The target is excisionase from Enterobacteriaceae.

Target sequence: MSQVIFNEEWVVEARLAERTGLTEGQIKNYRLKLWVEGIHFKRITSEGETDKAKGLLWYNYPKINQLVQEI

Starting binder sequence: SKSLSEIWDEFINAIKNGDTRAIIRTIEELAEQIKEAEEEGEDEDEIESKKRLLILLAMIVYRKVPSPELIEFLKRVIKEVFQ

Modelled complex:
């Protein structure tokens, strides 16, 4: 059981692609079709706040891995 | 009320433990949050995120624990949320 391990490792798209082997287009498709904002990704503004309409996309790599394990 | 991330963590634990009652309670919690969000006029993007999570949880149940009890429960919840 790894439920006591931190489930947070936020990475930008380039790092996610490197760690997963996914292309930019594949990451976009998963973000639009499968992944859930607030769980698997979020947008963070340059001021350090989450912003659902603006900001740079960050991905929660452990949460994405959890999803892969359950599908 | 619980965040979507907390709902996700509870659901993943319930799946791992094979805890049918916890699966049902977690999905009911999310369904109720969607109903309340629609009634209170919350932001459409927030409501959409909750609905996407509900569909994802349902997909996981169908793949991992497709018992007749859970399938019938999911049919009712999806019908109520999506009309």
């Amino acid at each position: 059981m790894s439920q006591v391990i931190f489930n947070e490792e936020w990475v930008v798209e380039a790092r996610l692609a490197e760690r997963t082997g996914l292309t930019e287009g594949q990451i976009k498709n998963y973000r639009l079709k499968l992944w859930v904002e607030g769980i698997h990704f979020k947008r963070i503004t340059s001021e350090g706040e989450t912003d659902k309409a603006k900001g740079l996309l960050w991905y929660n790599y452990p949460k994405i891995n959890q999803l892969v394990q359950e599908i | 009320s619980k965040s979507l991330s907390e709902i996700w963590d509870e659901f993943i634990n319930a799946i791992k433990n094979g805890d049918t009652r916890a699966i049902i309670r977690t999905i009911e919690e999310l369904a109720e949050q969607i109903k309340e969000a629609e009634e209170e006029g919350e932001d459409e993007d927030e409501i959409e995120s909750k609905k996407r999570l509900l569909i994802l949880l349902a997909m996981i149940v169908y793949r991992k624990v497709p018992s007749p009890e859970l399938i019938e429960f999911l049919k009712r919840v999806i019908k109520e949320v999506f009309q």

All structures and binding outcomes here are predicted by computation, and none has been measured.

## Variant 1: R52F

The starting binder is the first parent sequence, the best design so far. Its R52, in helix 3, hydrogen-bonds to the backbone of target R31, L32 and W35 and rests against K33. R52F is computed to be unfavorable. No reliable bound arrangement emerges, possibly because a phenyl ring cannot donate hydrogen bonds as arginine does.

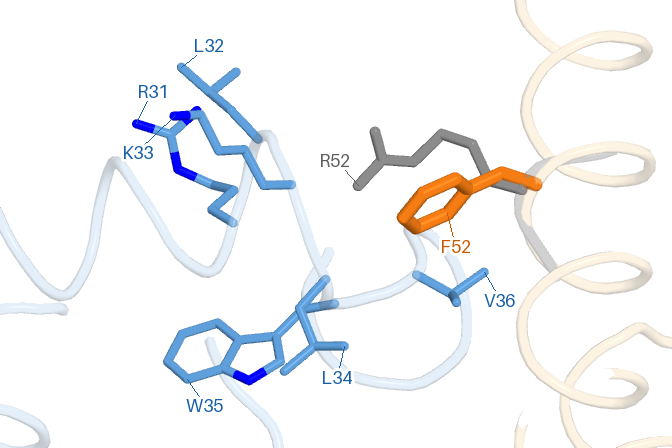
Binder R52F beside target R31, L32, K33 and W35, with the old side chain in gray, the new one in orange and target residues in blue. These views use one predicted model apiece and draw its polar contacts as dashes; a bond that most other predictions lack is treated as absent in the text.

## Variant 2: I60Y

Binder I60, also in helix 3, lies against target E70. With I60Y, predicted binding is reduced. The binder's placement is uncertain, so there are no new contacts to interpret, though tyrosine may be a poor fit for the space isoleucine fills.

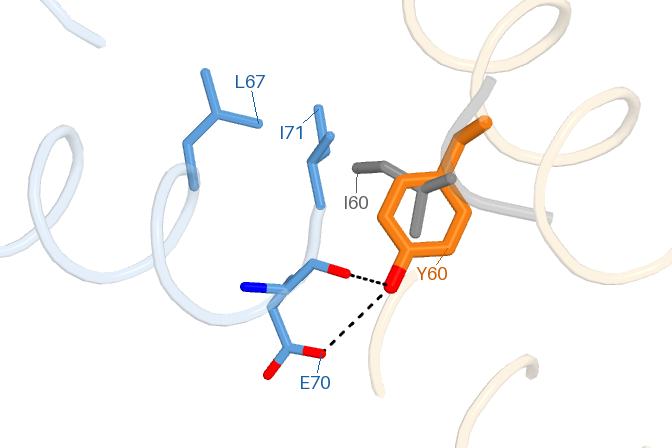
Binder I60Y with target L67, E70 and I71.

## Variant 3: K16Q and R63Y

Binder K16, in helix 1, grazes target E70, while binder R63, in helix 3, leans on target I71. The variant with K16Q and R63Y ranks lower than the parent sequence. Both new side chains keep much the same contacts, but binder W8 stops packing against target Q66. That loss may contribute, although neither edit can be singled out as its cause.

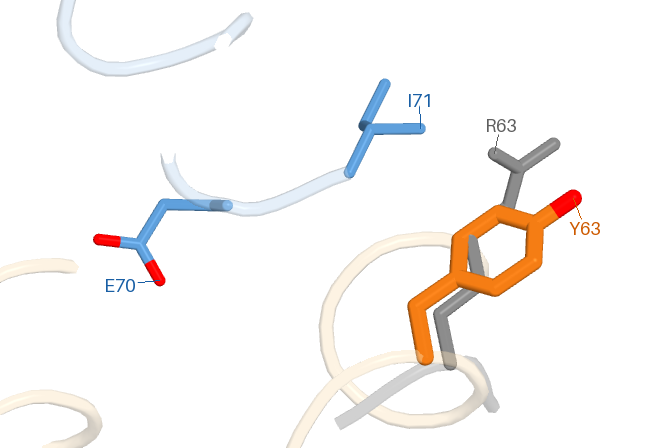
Binder R63Y near target E70 and I71.

## Variant 4: L53F

L53F enlarges a helix 3 leucine that sits against target V36 and I39, two hydrophobic loop residues. The edit is expected to hurt. The complex cannot be modelled with confidence. Phenylalanine is hydrophobic too, so the likely difficulty is the size and rigidity of its ring.

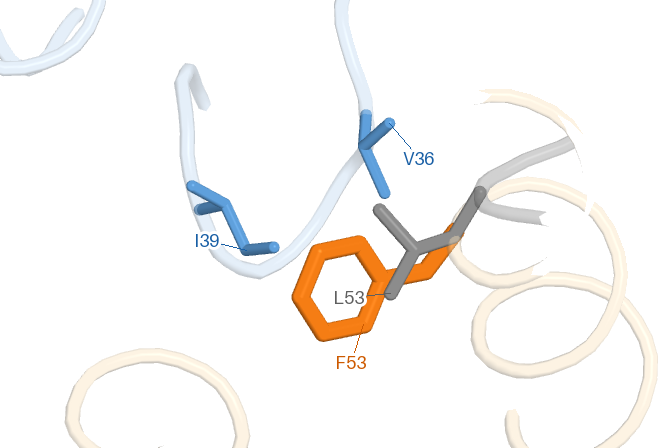
Binder L53F alongside target V36 and I39.

## Variant 5: L56F

One turn along the helix, binder L56 makes a hydrophobic contact with target L67. Predicted binding is sharply reduced by L56F. No dependable pose is found, which suggests that the space against this target helix accommodates leucine more readily than an aromatic ring.

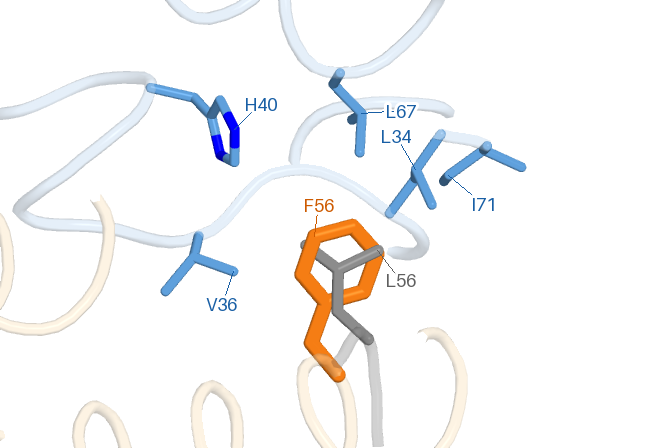
Binder L56F among target L34, V36, H40, L67 and I71.

## Variant 6: M59R

Binder M59, in helix 3, only brushes target L34. M59R is computed to be favorable and joins the parent sequence. The arginine also makes little contact with L34, but binder D45 now meets target K52, and binder R52 meets target V36. The benefit may come from a small shift in how the helix sits, since the contacts at position 59 do not explain it.

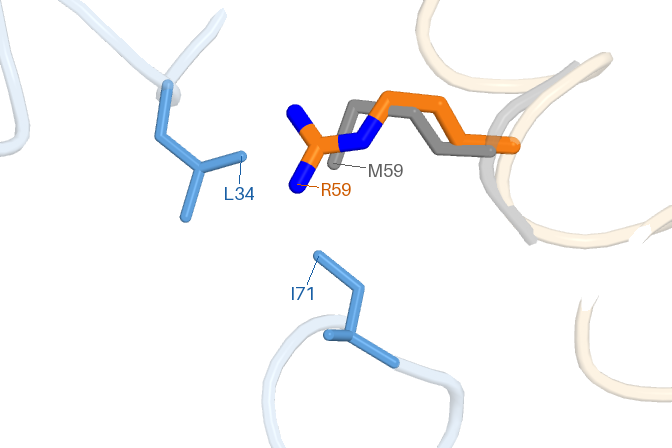
Binder M59R with target L34 and I71.

## Variant 7: I60K

I60K places a positive charge where the binder's isoleucine neighbors target E70. This variant ranks far lower. Lysine could in principle pair with the glutamate, but no credible complex is predicted. Together with I60Y, this hints that position 60 prefers a compact, nonpolar side chain, perhaps to support the binder's own fold.

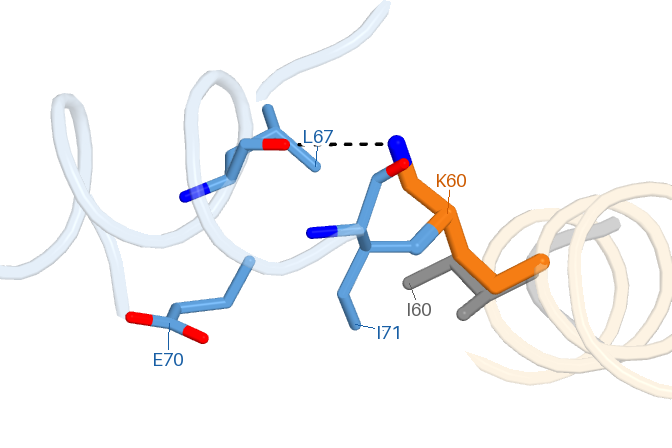
Binder I60K near target L67, E70 and I71.

## Variant 8: D45R

Binder D45, early in helix 3, touches target K52, and D45R reverses its charge. Predicted binding is improved, and the edit is carried forward. R45 forms a salt bridge with target E37 and lies against target A53. It also approaches the positively charged target R43, but reaching E37 with the longer side chain appears to outweigh that repulsion.

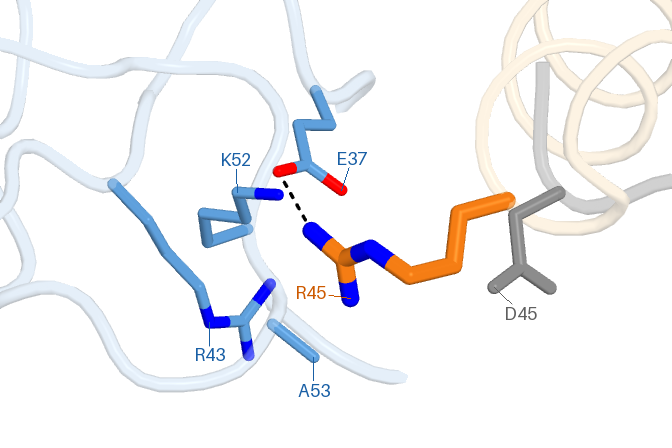
Binder D45R among target E37, R43, K52 and A53.

## Variant 9: R52N and K64I

In the parent sequence, R52 bonds to the backbone of target R31, L32 and W35 and touches V36. Binder K64, farther along helix 3, lies against target E70 and forms a salt bridge with it. Together, R52N and K64I are predicted to be very harmful. The binding mode is left unresolved. Asparagine may be too short to reach the backbone, and isoleucine cannot form a salt bridge, but their effects cannot be separated.

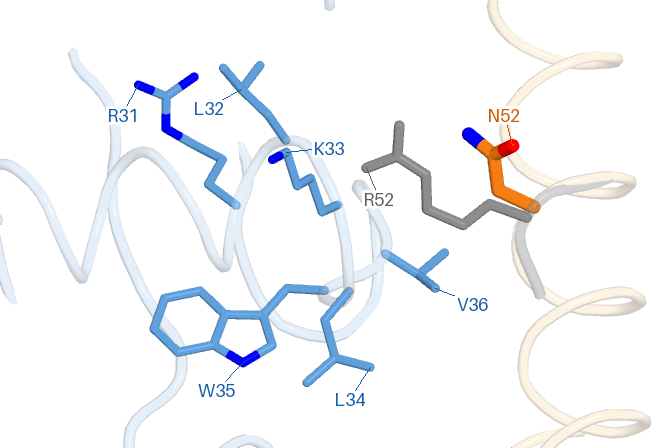
Binder R52N beside target R31, L32, W35 and V36.

## Variant 10: D9L and I60L

Binder D9, in helix 1, forms a salt bridge with target K63, and binder I60 now only skims target E70. The combination of D9L and I60L is computed to be unfavorable. L9 finds no stable partner, while L60 contacts target E70 and I71. Binder S5 and K64 gain hydrogen bonds to the backbone of target G38 and E70, respectively, and binder L56 loses target I71. The missing salt bridge may outweigh the gains, though I60L could also be responsible.

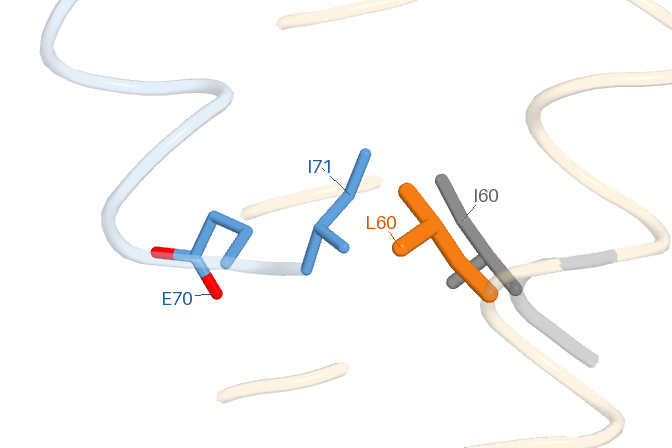
Binder I60L with target E70 and I71.

## Variant 11: R52K

R52K keeps the charge of the binder arginine that engages the target backbone and V36. Predicted binding is essentially unchanged, and the parent sequence retains arginine. The lysine hydrogen-bonds to the same backbone at target R31, L32 and W35 and lies along K33 through V36, while binder K64 loses its packing against target E70. A long, positively charged hydrogen-bond donor seems to be what this site needs.

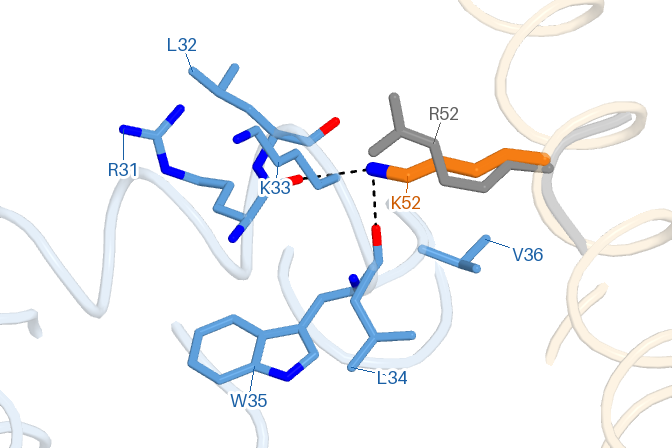
Binder R52K beside target R31 through V36.

## Variant 12: D9G and L56F

Binder D9 pairs with target K63, and binder L56 now touches both target L67 and I71. With D9G and L56F, the variant ranks much lower. No trustworthy pose is obtained. L56F alone has a similarly large effect in variant 5 and may be sufficient here. Glycine removes the salt bridge and tends to destabilize helices, but its share is unknown.

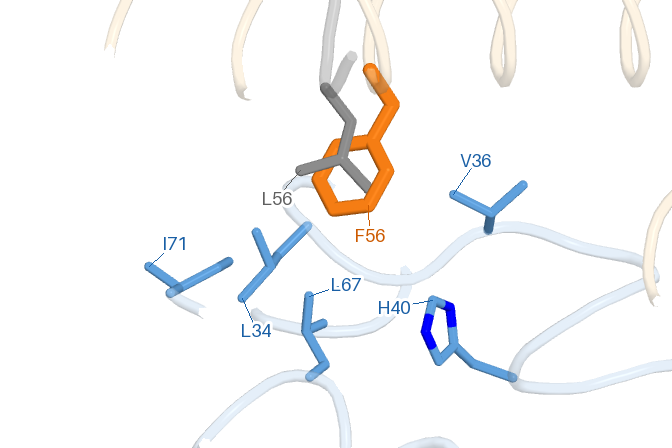
Binder L56F with target L34, V36, H40, L67 and I71.

## Variant 13: R52F

R52F returns, now in a parent sequence carrying M59R and D45R, where R52 holds the target backbone and touches V36. The edit is expected to hurt greatly. This time a pose is available: the ring contacts target K33, L34 and V36, and binder W8 gains contact with target H40. The backbone hydrogen bonds are gone, and nonpolar packing apparently cannot replace them.

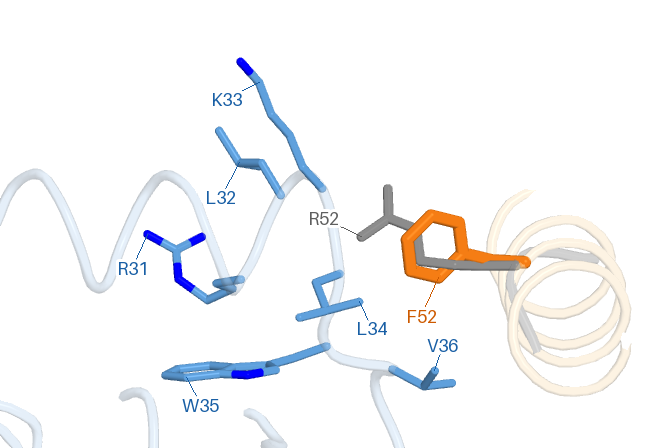
Binder R52F alongside target R31 through V36.

## Variant 14: L53Y

Binder L53 nestles against target V36 and I39. L53Y is computed to be strongly unfavorable. The binder cannot be placed reliably. Both aromatic replacements at this position fare poorly, suggesting that this hydrophobic patch suits the smaller, branched leucine.

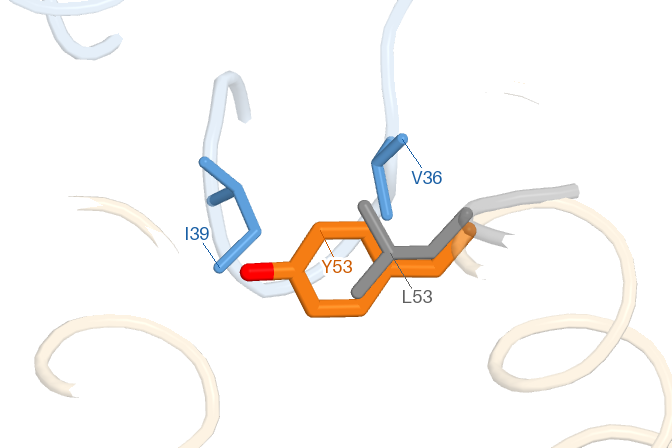
Binder L53Y near target V36 and I39.

## Variant 15: R52Y

R52Y puts a ring bearing a hydroxyl where binder arginine bonds to the backbone of target R31, L32 and W35. Predicted binding is greatly reduced. Tyrosine instead hydrogen-bonds to the backbone of target K33 and rests on L34. Binder W8 gains target H40, but binder I12 loses target E70, and binder R45 loses both its salt bridge to target E37 and its contact with A53. The neutral ring seems unable to reproduce arginine's anchoring and may shift the whole binder.

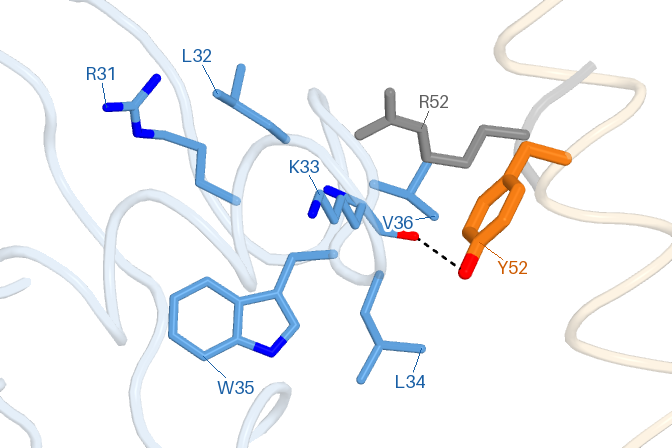
Binder R52Y with target R31, L32, K33, L34 and W35.

## Variant 16: K16H and K64R

Two binder lysines flank target E70: K16 touches it lightly from helix 1, and K64 packs against it and forms a salt bridge from helix 3. The variant with K16H and K64R ranks higher and becomes the parent sequence. H16 lies against E70 and hydrogen-bonds to it, while R64 keeps the salt bridge and adds a hydrogen bond to the glutamate's backbone. Engaging E70 more fully from both helices probably explains the gain, though neither edit is tested alone.

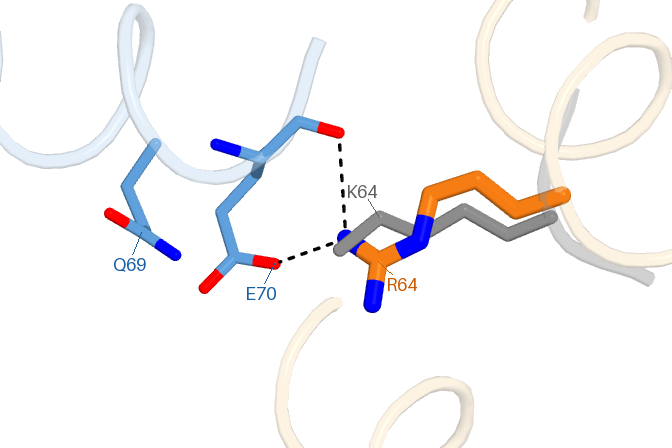
Binder K64R beside target Q69 and E70.

## Variant 17: W8Y and R63K

Binder W8, in helix 1, spans target I39, K63 and L67 and hydrogen-bonds to Q66, whereas binder R63 scarcely reaches target I71. W8Y with R63K is predicted to be harmful. Y8 retains only target I39. The new lysine contacts target I71 and bonds to its backbone, and binder I60 settles against target E70. However, binder L56 loses I71, and binder R64 loses its bond to the E70 backbone. The smaller ring's reduced reach is a plausible cause, but R63K may contribute.

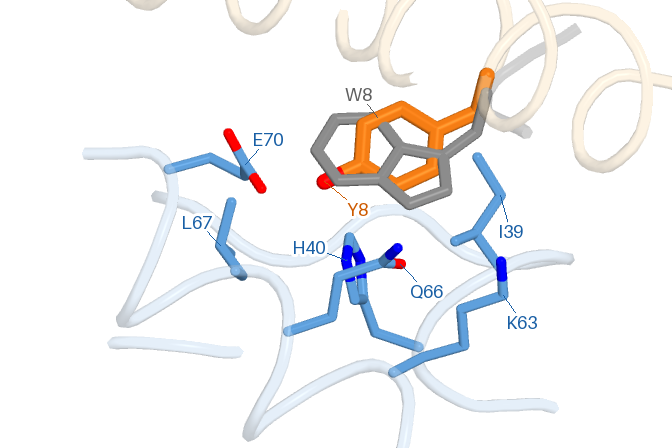
Binder W8Y among target I39, K63, Q66 and L67.

## The final design

The best design is variant 16, which carries K16H, D45R, M59R and K64R. It ranks far higher than the starting binder, and its interface is predicted with confidence.

Final binder sequence: SKSLSEIWDEFINAIHNGDTRAIIRTIEELAEQIKEAEEEGEDEREIESKKRLLILLARIVYRRVPSPELIEFLKRVIKEVFQ

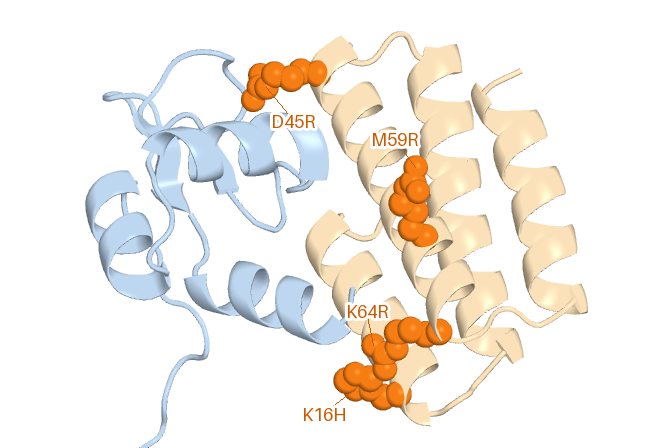
The whole final complex, with the target in pale blue, the binder in pale orange and side chains that differ from the start as orange spheres.

The predictions favor a long, positively charged donor at binder position 52, where arginine or lysine bonds to the backbone of target R31, L32 and W35. They favor leucine at binder 53 against target V36 and I39, and at binder 56 against target L67 and I71. Arginine is preferred at binder 45, which reaches target E37, and at binder 59, for less clear reasons.

Evidence from paired edits is less direct. It favors binder H16 and R64 as polar partners for target E70, the broad ring of binder W8 across target I39, K63 and L67, and the acidic binder D9 opposite target K63.

The predictions argue against aromatic rings at binder 52, 53, 56 and 60, and against lysine at 60 despite the nearby target glutamate. They tend to favor added polar contacts around the interface that leave the backbone anchor and the leucine packing intact.